Our target was a small UPF0033 domain-containing protein from a Candidatus Bathyarchaeota archaeon. The site combined a helical face rich in tyrosine and lysine with neighbouring strands and loops, and the binder was a nanobody.

The target sequence was: MSIKFEKIGEGHFLLEILGYTCPYPTLYTVKTLSKLSSGDLLEVVTDSRPSCETIPQTVEKKGYKVLGVTQIGKALWKMTIKI

The starting nanobody was: QVQLQESGGGLVQAGGSLRLSCAASGTTDSYLGDGWYRQAPGKEREFVATIFMSGRTKYADSVKGRFTISRDNAKNTVYLQMNSLKPEDTAVYYCAVEKLDPRYPGGSTYYWGQGTQVTVSS

Predicted complex (target, then binder):
Amino acid sequence: MSIKFEKIGEGHFLLEILGYTCPYPTLYTVKTLSKLSSGDLLEVVTDSRPSCETIPQTVEKKGYKVLGVTQIGKALWKMTIKI
Amino acid sequence: QVQLQESGGGLVQAGGSLRLSCAASGTTDSYLGDGWYRQAPGKEREFVATIFMSGRTKYADSVKGRFTISRDNAKNTVYLQMNSLKPEDTAVYYCAVEKLDPRYPGGSTYYWGQGTQVTVSS
């Protein structure tokens, strides 16, 4: 299990959540979004397939916009969220 | 682990200014933001200001317009500029860092400095 959060560019952040099952990737994502500014981009990387549905549903209800969900490796998905 | 060292405290007359510094060492991965808290004798520690990794800031109502938090990323140092100081600002000021906690899902952990005394005389 690991979690990393870092700035990868101006207004551009990466949250990596590995080895957690649902709903934990969603909980970390919501916590992180609450610390960001309007206009920022957050890329969320997870190895939890159910989170690829749960994260978009939850964050869009909170007013954020999911720009895409992409598989980037074997059992690895990236979601881009606009604040 | 993150280690924090505050500096810049001291004695100042009411209406004066001080600038506090908090230098952080250690890893900055999972870093959500930096904050300042204060504790006066016989009172609970209270929130003063926070600057998040995004640059967004928050202030306690009691310090809005008088205090400014800022961060120098190159030095891994956060500052609290305190203007128009009042005797009620007298307290030990603590720097804090918030990080995501891998053991506490959905949560975060705070790391604290040892504090610096600020005394505002009337």
């Amino acid at each position: 299990m690991s979690i990393k959060f870092e700035k990868i560019g101006e207004g551009h952040f990466l949250l990596e959540i590995l080895g957690y099952t649902c709903p934990y990737p969603t909980l970390y994502t919501v916590k992180t979004l609450s610390k960001l500014s309007s206009g920022d981009l957050l890329e969320v990387v997870t190895d939890s397939r159910p989170s690829c549905e749960t994260i978009p549903q939850t964050v869009e209800k909170k007013g954020y916009k999911v720009l895409g969900v992409t598989q980037i490796g074997k059992a690895l998905w990236k979601m881009t969220i606009k604040i | 682990q993150v280690q924090l060292q505050e500096s810049g405290g001291g004695l100042v007359q009411a209406g004066g200014s001080l600038r506090l510094s908090c230098a952080a060492s250690g890893t900055t991965d999972s870093y959500l933001g930096d904050g300042w808290y204060r504790q006066a004798p016989g009172k609970e520690r209270e929130f003063v200001a926070t600057i998040f990794m995004s640059g967004r800031t928050k202030y306690a109502d009691s310090v809005k317009g008088r205090f400014t938090i800022s961060r120098d990323n190159a030095k891994n140092t956060v500052y609290l500029q305190m203007n128009s100081l009042k005797p009620e600002d007298t307290a030990v000021y603590y720097c804090a860092v918030e990080k995501l906690d891998p053991r506490y899902p959905g949560g975060s952990t705070y790391y604290w400095g040892q504090g610096t005394q600020v005394t505002v005389s009337s």

Every structure and outcome here came from computation, and no binding was measured. Numbering runs sequentially along each chain, without an antibody scheme.

At the start, the nanobody's CDR1 lay against the target strand carrying I3 and F5. CDR2 covered target S34 through S37, while CDR3 reached target Y20, Y24 and Y28 and formed salt bridges from its E98 to target K31 and K35. Each step changed the current lead, the best design so far, and was compared with it.

We began with L100R in CDR3, where the leucine rested against target I3. The variant was expected to be a much weaker binder, and it was set aside. No reliable pose emerged, but a long, charged arginine plausibly suited this hydrophobic spot poorly.

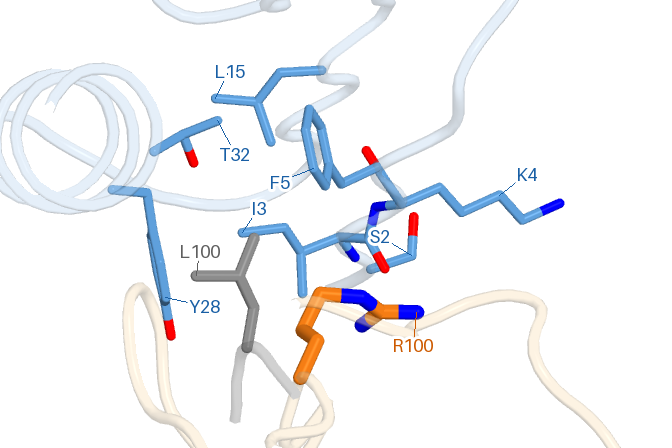
L100R laid onto the earlier pose near target I3, F5, L15 and Y28, with the old side chain gray, the new one orange and target residues blue. Here and below, any dashes link polar atoms that lie close in one sampled model; the discussion ignores those that don't recur across predictions.

Next door came D101Y. This CDR3 aspartate used its backbone to hydrogen-bond with target Y28. The prediction was for a weaker binder, so the aspartate stayed. The complex could not be modelled with confidence. Since tyrosine has the same backbone groups, the trouble may have lain in how the side chain shaped the loop.

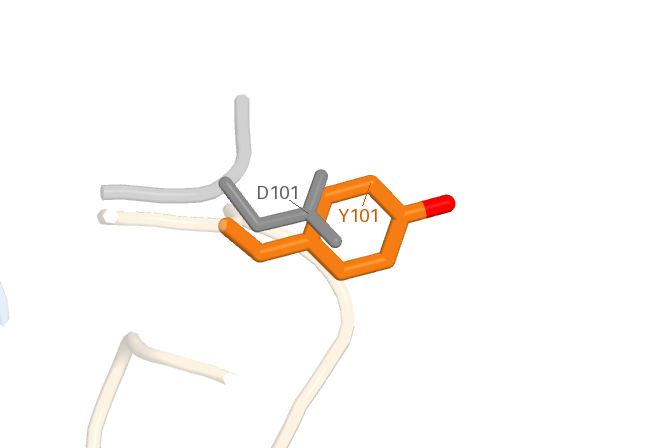
D101Y, with no target residue near enough to draw.

S54V+G107F altered two loops. In CDR2, S54 hydrogen-bonded to target S37 and the backbone of K35, and it leaned on L36; in CDR3, G107 only grazed target Y28. A much weaker binder was expected, and neither replacement was kept. The pose was uncertain. Valine lacks serine's hydroxyl and phenylalanine restricts a backbone that glycine leaves flexible, so either could have been responsible.

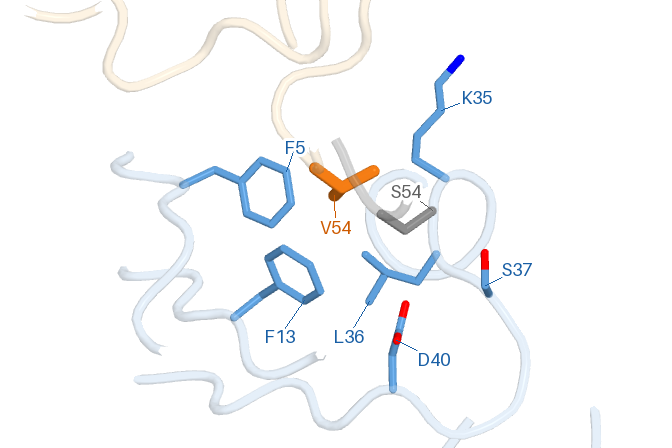
S54V among target F13, K35, L36 and S37.

With F52W+P105W, tryptophans replaced the CDR2 phenylalanine lying against target K35 and the CDR3 proline lying against target Y24. This pair was expected to give a weaker binder and was dropped. There was no dependable structure to inspect. Extra bulk or the loss of proline's rigidity might have mattered, but the effects could not be separated.

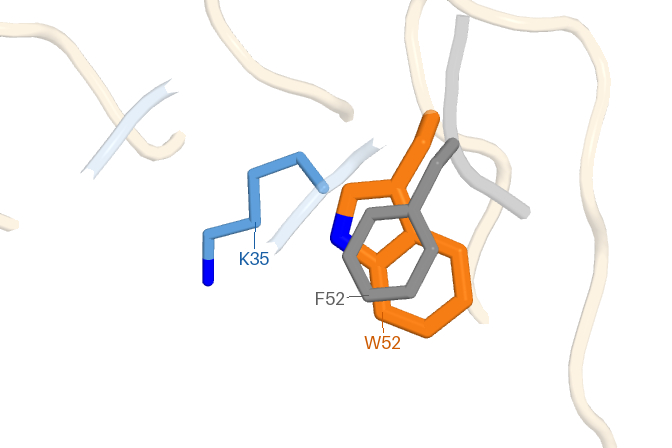
F52W beside target K35.

D101Q returned to the aspartate whose backbone bonded to target Y28. It too was expected to be a weaker binder than the current lead, which was still the starting design. Its placement on the target remained unresolved. Glutamine is polar but longer and neutral, which suggested that polarity alone could not stand in for aspartate.

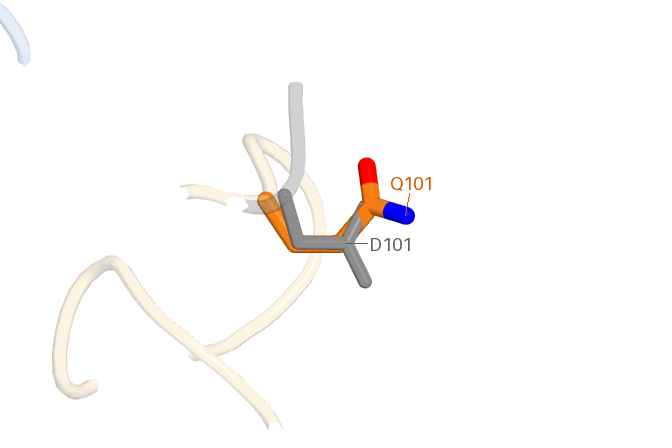
D101Q, with no target residue in drawing range.

S54R+R103G changed the serine bonded to target K35 and S37, along with a CDR3 arginine that had no persistent target contact. The expectation was a far weaker binder, and the pair was discarded. No trustworthy pose was found. Arginine may have been too large for the serine's niche, although the new glycine could also have loosened CDR3.

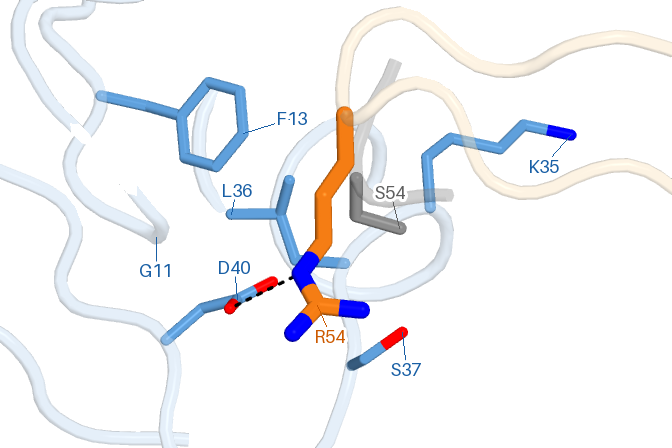
S54R near target F13, K35, L36, S37 and D40.

Y110T replaced a CDR3 tyrosine that made no lasting contact with the target. This design was expected to be a stronger binder, and it became the current lead. The threonine made no lasting contact either, but other nanobody residues gained some: S30 added a hydrogen bond to the backbone of target F5, L100 reached target K31, and P105 reached target Y20. The effect was presumably indirect, perhaps through the way CDR3 settled.

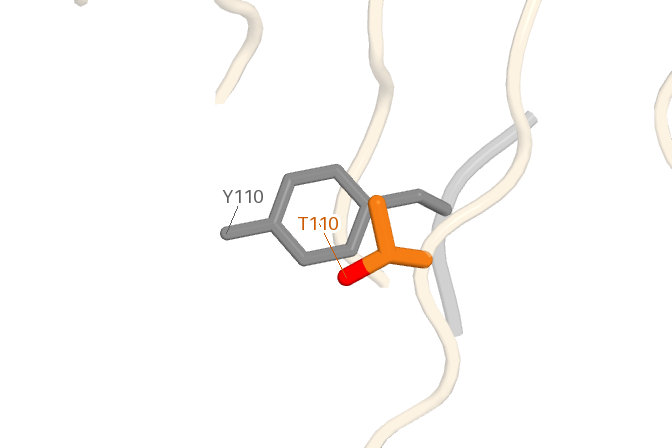
Y110T, with no target residue close enough to show.

On that background, D101M again changed the residue whose backbone bonded to target Y28. It was expected to be a much weaker binder and was not retained. Methionine kept that backbone bond, yet nanobody S30 lost its added bond to target F5, and nanobody S108 lost contact with target K31. Taken with tyrosine and glutamine, this suggested that aspartate's short, charged side chain helped organize the loop.

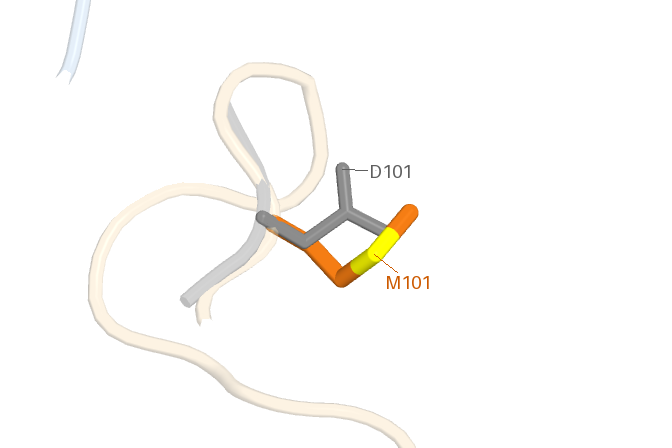
D101M, with no target residue near enough to appear.

P105I replaced the proline that now nestled against both target Y20 and Y24. Here again a far weaker binder was expected, and the proline stayed. The variant had no convincing pose. Isoleucine is hydrophobic, like the tryptophan tried earlier, but neither fixes the backbone as proline does, and that ring may have been what fitted the loop against the tyrosines.

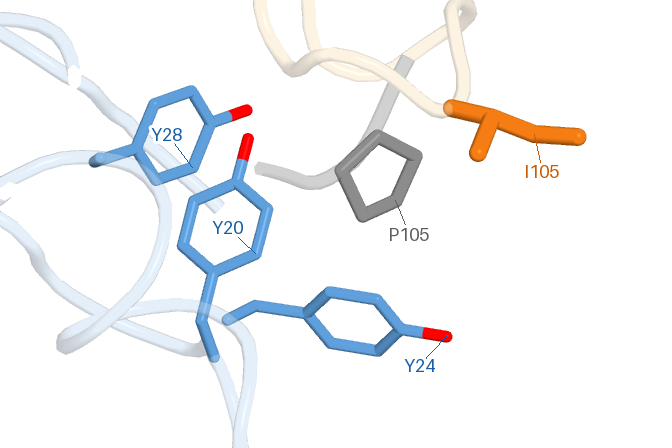
P105I laid onto the earlier pose, beside target Y20, Y24 and Y28.

L100N changed the leucine that by now touched target I3 and K31. The result was expected to be a much weaker binder, leaving the current lead in place. Its contacts could not be assigned reliably. Asparagine is close to leucine in size, so this and the arginine result together pointed to a need for nonpolar character.

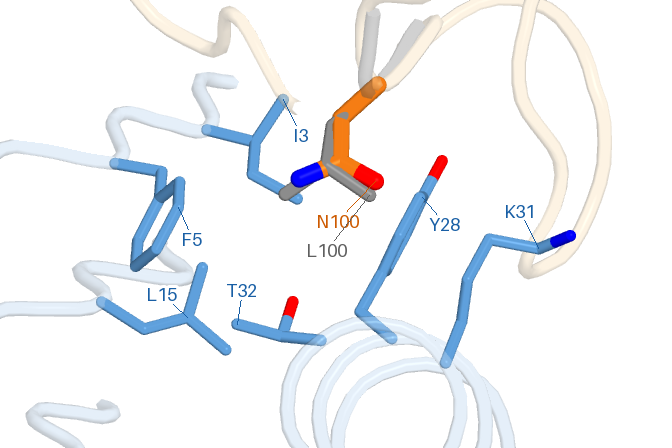
L100N among target I3, F5, L15, Y28 and K31.

S30N+Y104I paired a CDR1 replacement with one in CDR3. S30 hydrogen-bonded to the backbone of target F5, and the backbone of Y104 bonded to target Y28. The pair was expected to make a much stronger binder, and both replacements entered the current lead. N30 bonded to the backbone of both target I3 and F5 and lay against I3, while I104 preserved the backbone bond to Y28. An amide can donate and accept hydrogen bonds, which suits an exposed strand edge, but neither replacement was tested alone, so the credit belonged to the pair.

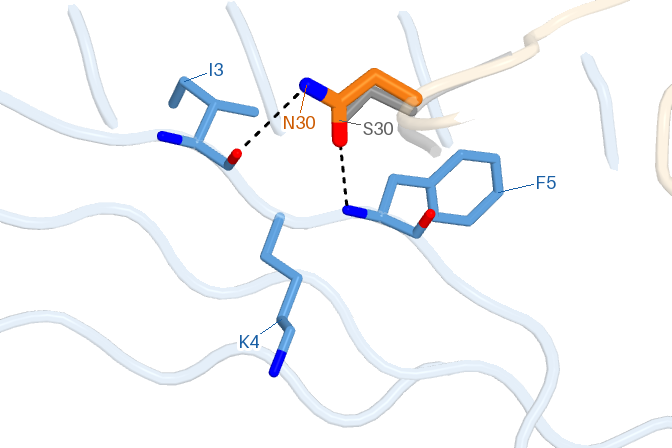
S30N alongside target I3, K4 and F5.

G106S added a side chain to a CDR3 glycine whose backbone bonded to target Y28. A much weaker binder was predicted, so glycine remained. The serine merely brushed target K31, and nanobody D101 and I104 also lost their bonds to Y28. Nanobody P102 moved its backbone bond from target Y20 to Y28 and packed against Y20 instead. Glycine probably permitted a turn that serine could not comfortably adopt.

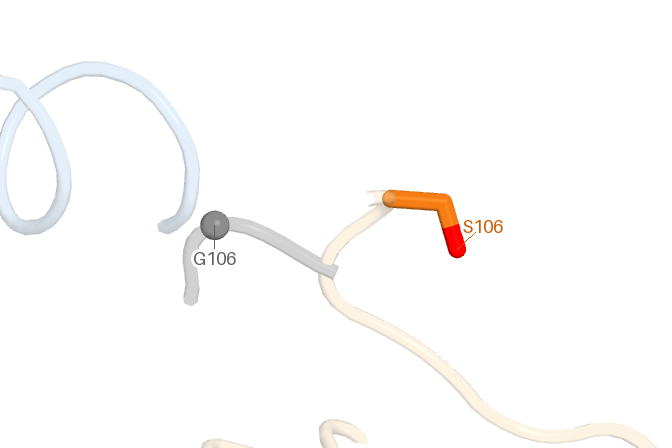
G106S, with the old binder laid onto the new pose and no target residue close enough to draw.

I104E+G107Y changed the isoleucine whose backbone bonded to target Y28 and the glycine that skimmed target Y28 and K31. This variant was expected to be a far weaker binder and went no further. E104 hardly reached Y28, and Y107 made no firmer contact than glycine had. Nanobody G106 lost its bond to Y28, and nanobody L32 lost contact with target K31. Nanobody P102 gained a backbone bond to Y28 and S54 touched target F13, apparently without compensating. Either replacement might have distorted the turn.

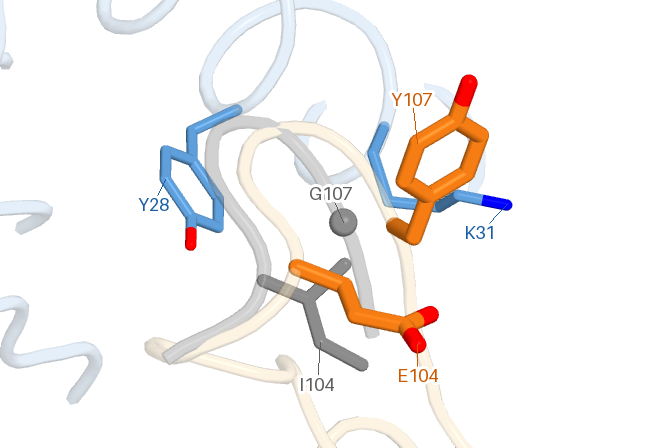
I104E+G107Y beside target Y28 and K31.

M53V shortened a CDR2 methionine that lay across target F5, K7 and F13. The shorter version was expected to be a stronger binder, and it took over as the current lead. Valine kept both phenylalanine contacts and gave up K7. The contacts alone did not explain the gain, though a compact, less flexible side chain may have fitted the aromatic patch at a lower entropic cost.

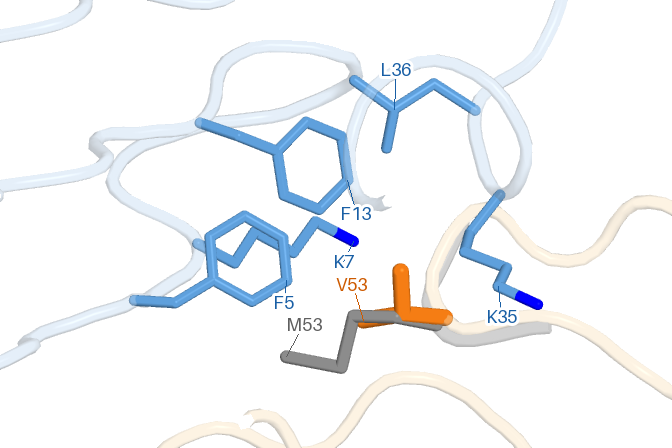
M53V near target F5, K7 and F13.

N30E+E98D changed the asparagine bonded to the backbone of target I3 and F5, and the glutamate that formed salt bridges with target K31 and K35. Together they were expected to yield a weaker binder, and both were rejected. E30 kept a bond to F5 and touched I3 and K4, but lost the bond to I3. D98 lost the salt bridges and scarcely reached K35. Aspartate was probably too short, while glutamate lacks asparagine's side-chain donor; either loss could have contributed.

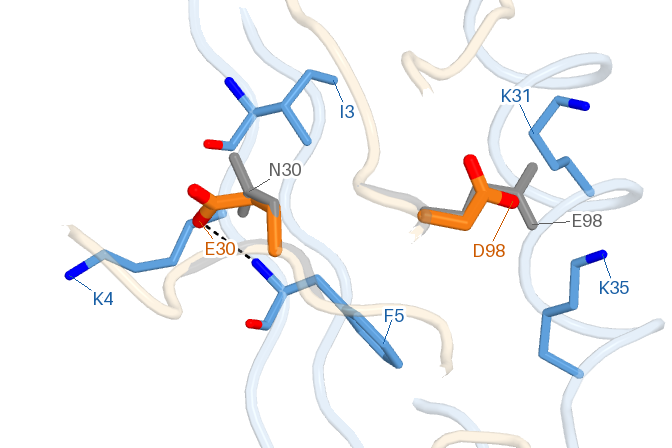
N30E+E98D with target I3, K4, F5, K31 and K35.

P102V replaced a CDR3 proline that touched target I3 and bonded through its backbone to target Y20. It was expected to be about as strong a binder as the current lead, so it was not adopted. Valine kept those interactions and added contact with target M1, S2 and Y20, while nanobody L100 reached target Y28. The extra packing may have been offset by lost rigidity, or may simply have been worth little.

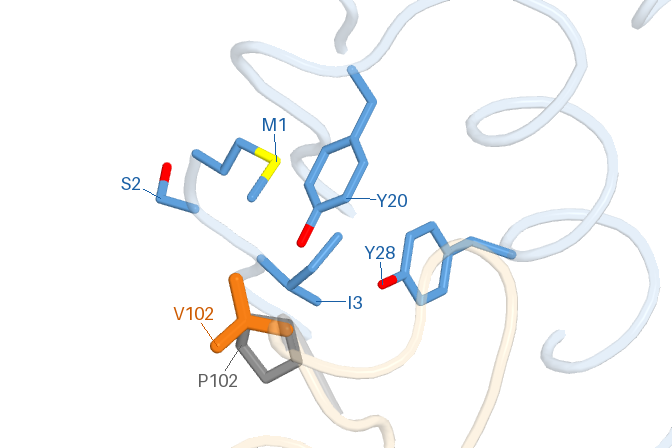
P102V among target M1, S2, I3, Y20 and Y28.

S54P revisited the serine that bonded to target K35 and S37 and rested on L36. This was expected to be a weaker binder, and serine was retained. Proline touched target F13, K35, L36 and S37 but made no hydrogen bonds. As a lone replacement, it supported the inference that packing could not substitute for serine's bonding, consistent with the paired valine and arginine variants.

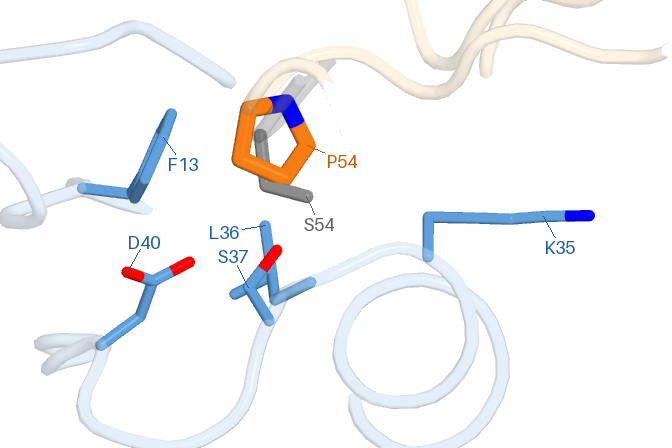
S54P near target F13, K35, L36 and S37.

The best design overall therefore carried S30N+M53V+Y104I+Y110T. It had a confidently predicted interface and was expected to be a much stronger binder than the starting nanobody.

Its sequence was: QVQLQESGGGLVQAGGSLRLSCAASGTTDNYLGDGWYRQAPGKEREFVATIFVSGRTKYADSVKGRFTISRDNAKNTVYLQMNSLKPEDTAVYYCAVEKLDPRIPGGSTTYWGQGTQVTVSS

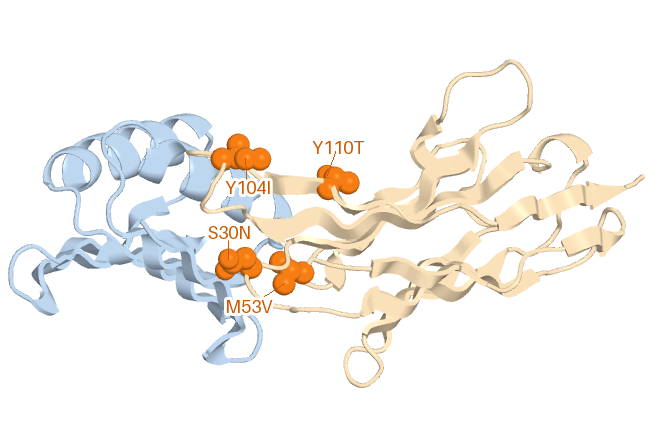
The final complex, with the target pale blue, the nanobody pale orange and the side chains that differ from the start as orange spheres.

So what did this target want? Along its strands, the predictions favored hydrogen bonding from nanobody N30 to the backbone of target I3 and F5, though N30 arrived only together with I104. They favored nonpolar side chains close by: a compact V53 on target F5 and F13, and L100 on target I3, F5 and K31. Around target K35, the favored design kept packing from nanobody L32 and F52, an E98 long enough to reach both target K31 and K35, a small, hydrogen-bonding S54, and R56 bonded to the backbone of target S34 and L36.

At the target's tyrosines, the predictions seemed to favor loop shape above all. Nanobody D101, I104 and G106 presented their backbones to target Y28, P105 lay against target Y20 and Y24, and a threonine at 110 apparently helped without steady contact. Position 102 tolerated either proline or valine. The things to avoid were polar or charged side chains at nanobody position 100, loss of the serine at 54, and replacement of D101, P105 or G106. Aromatics at 107 and a shorter acid at 98 were also suspect, although they were tested only in pairs.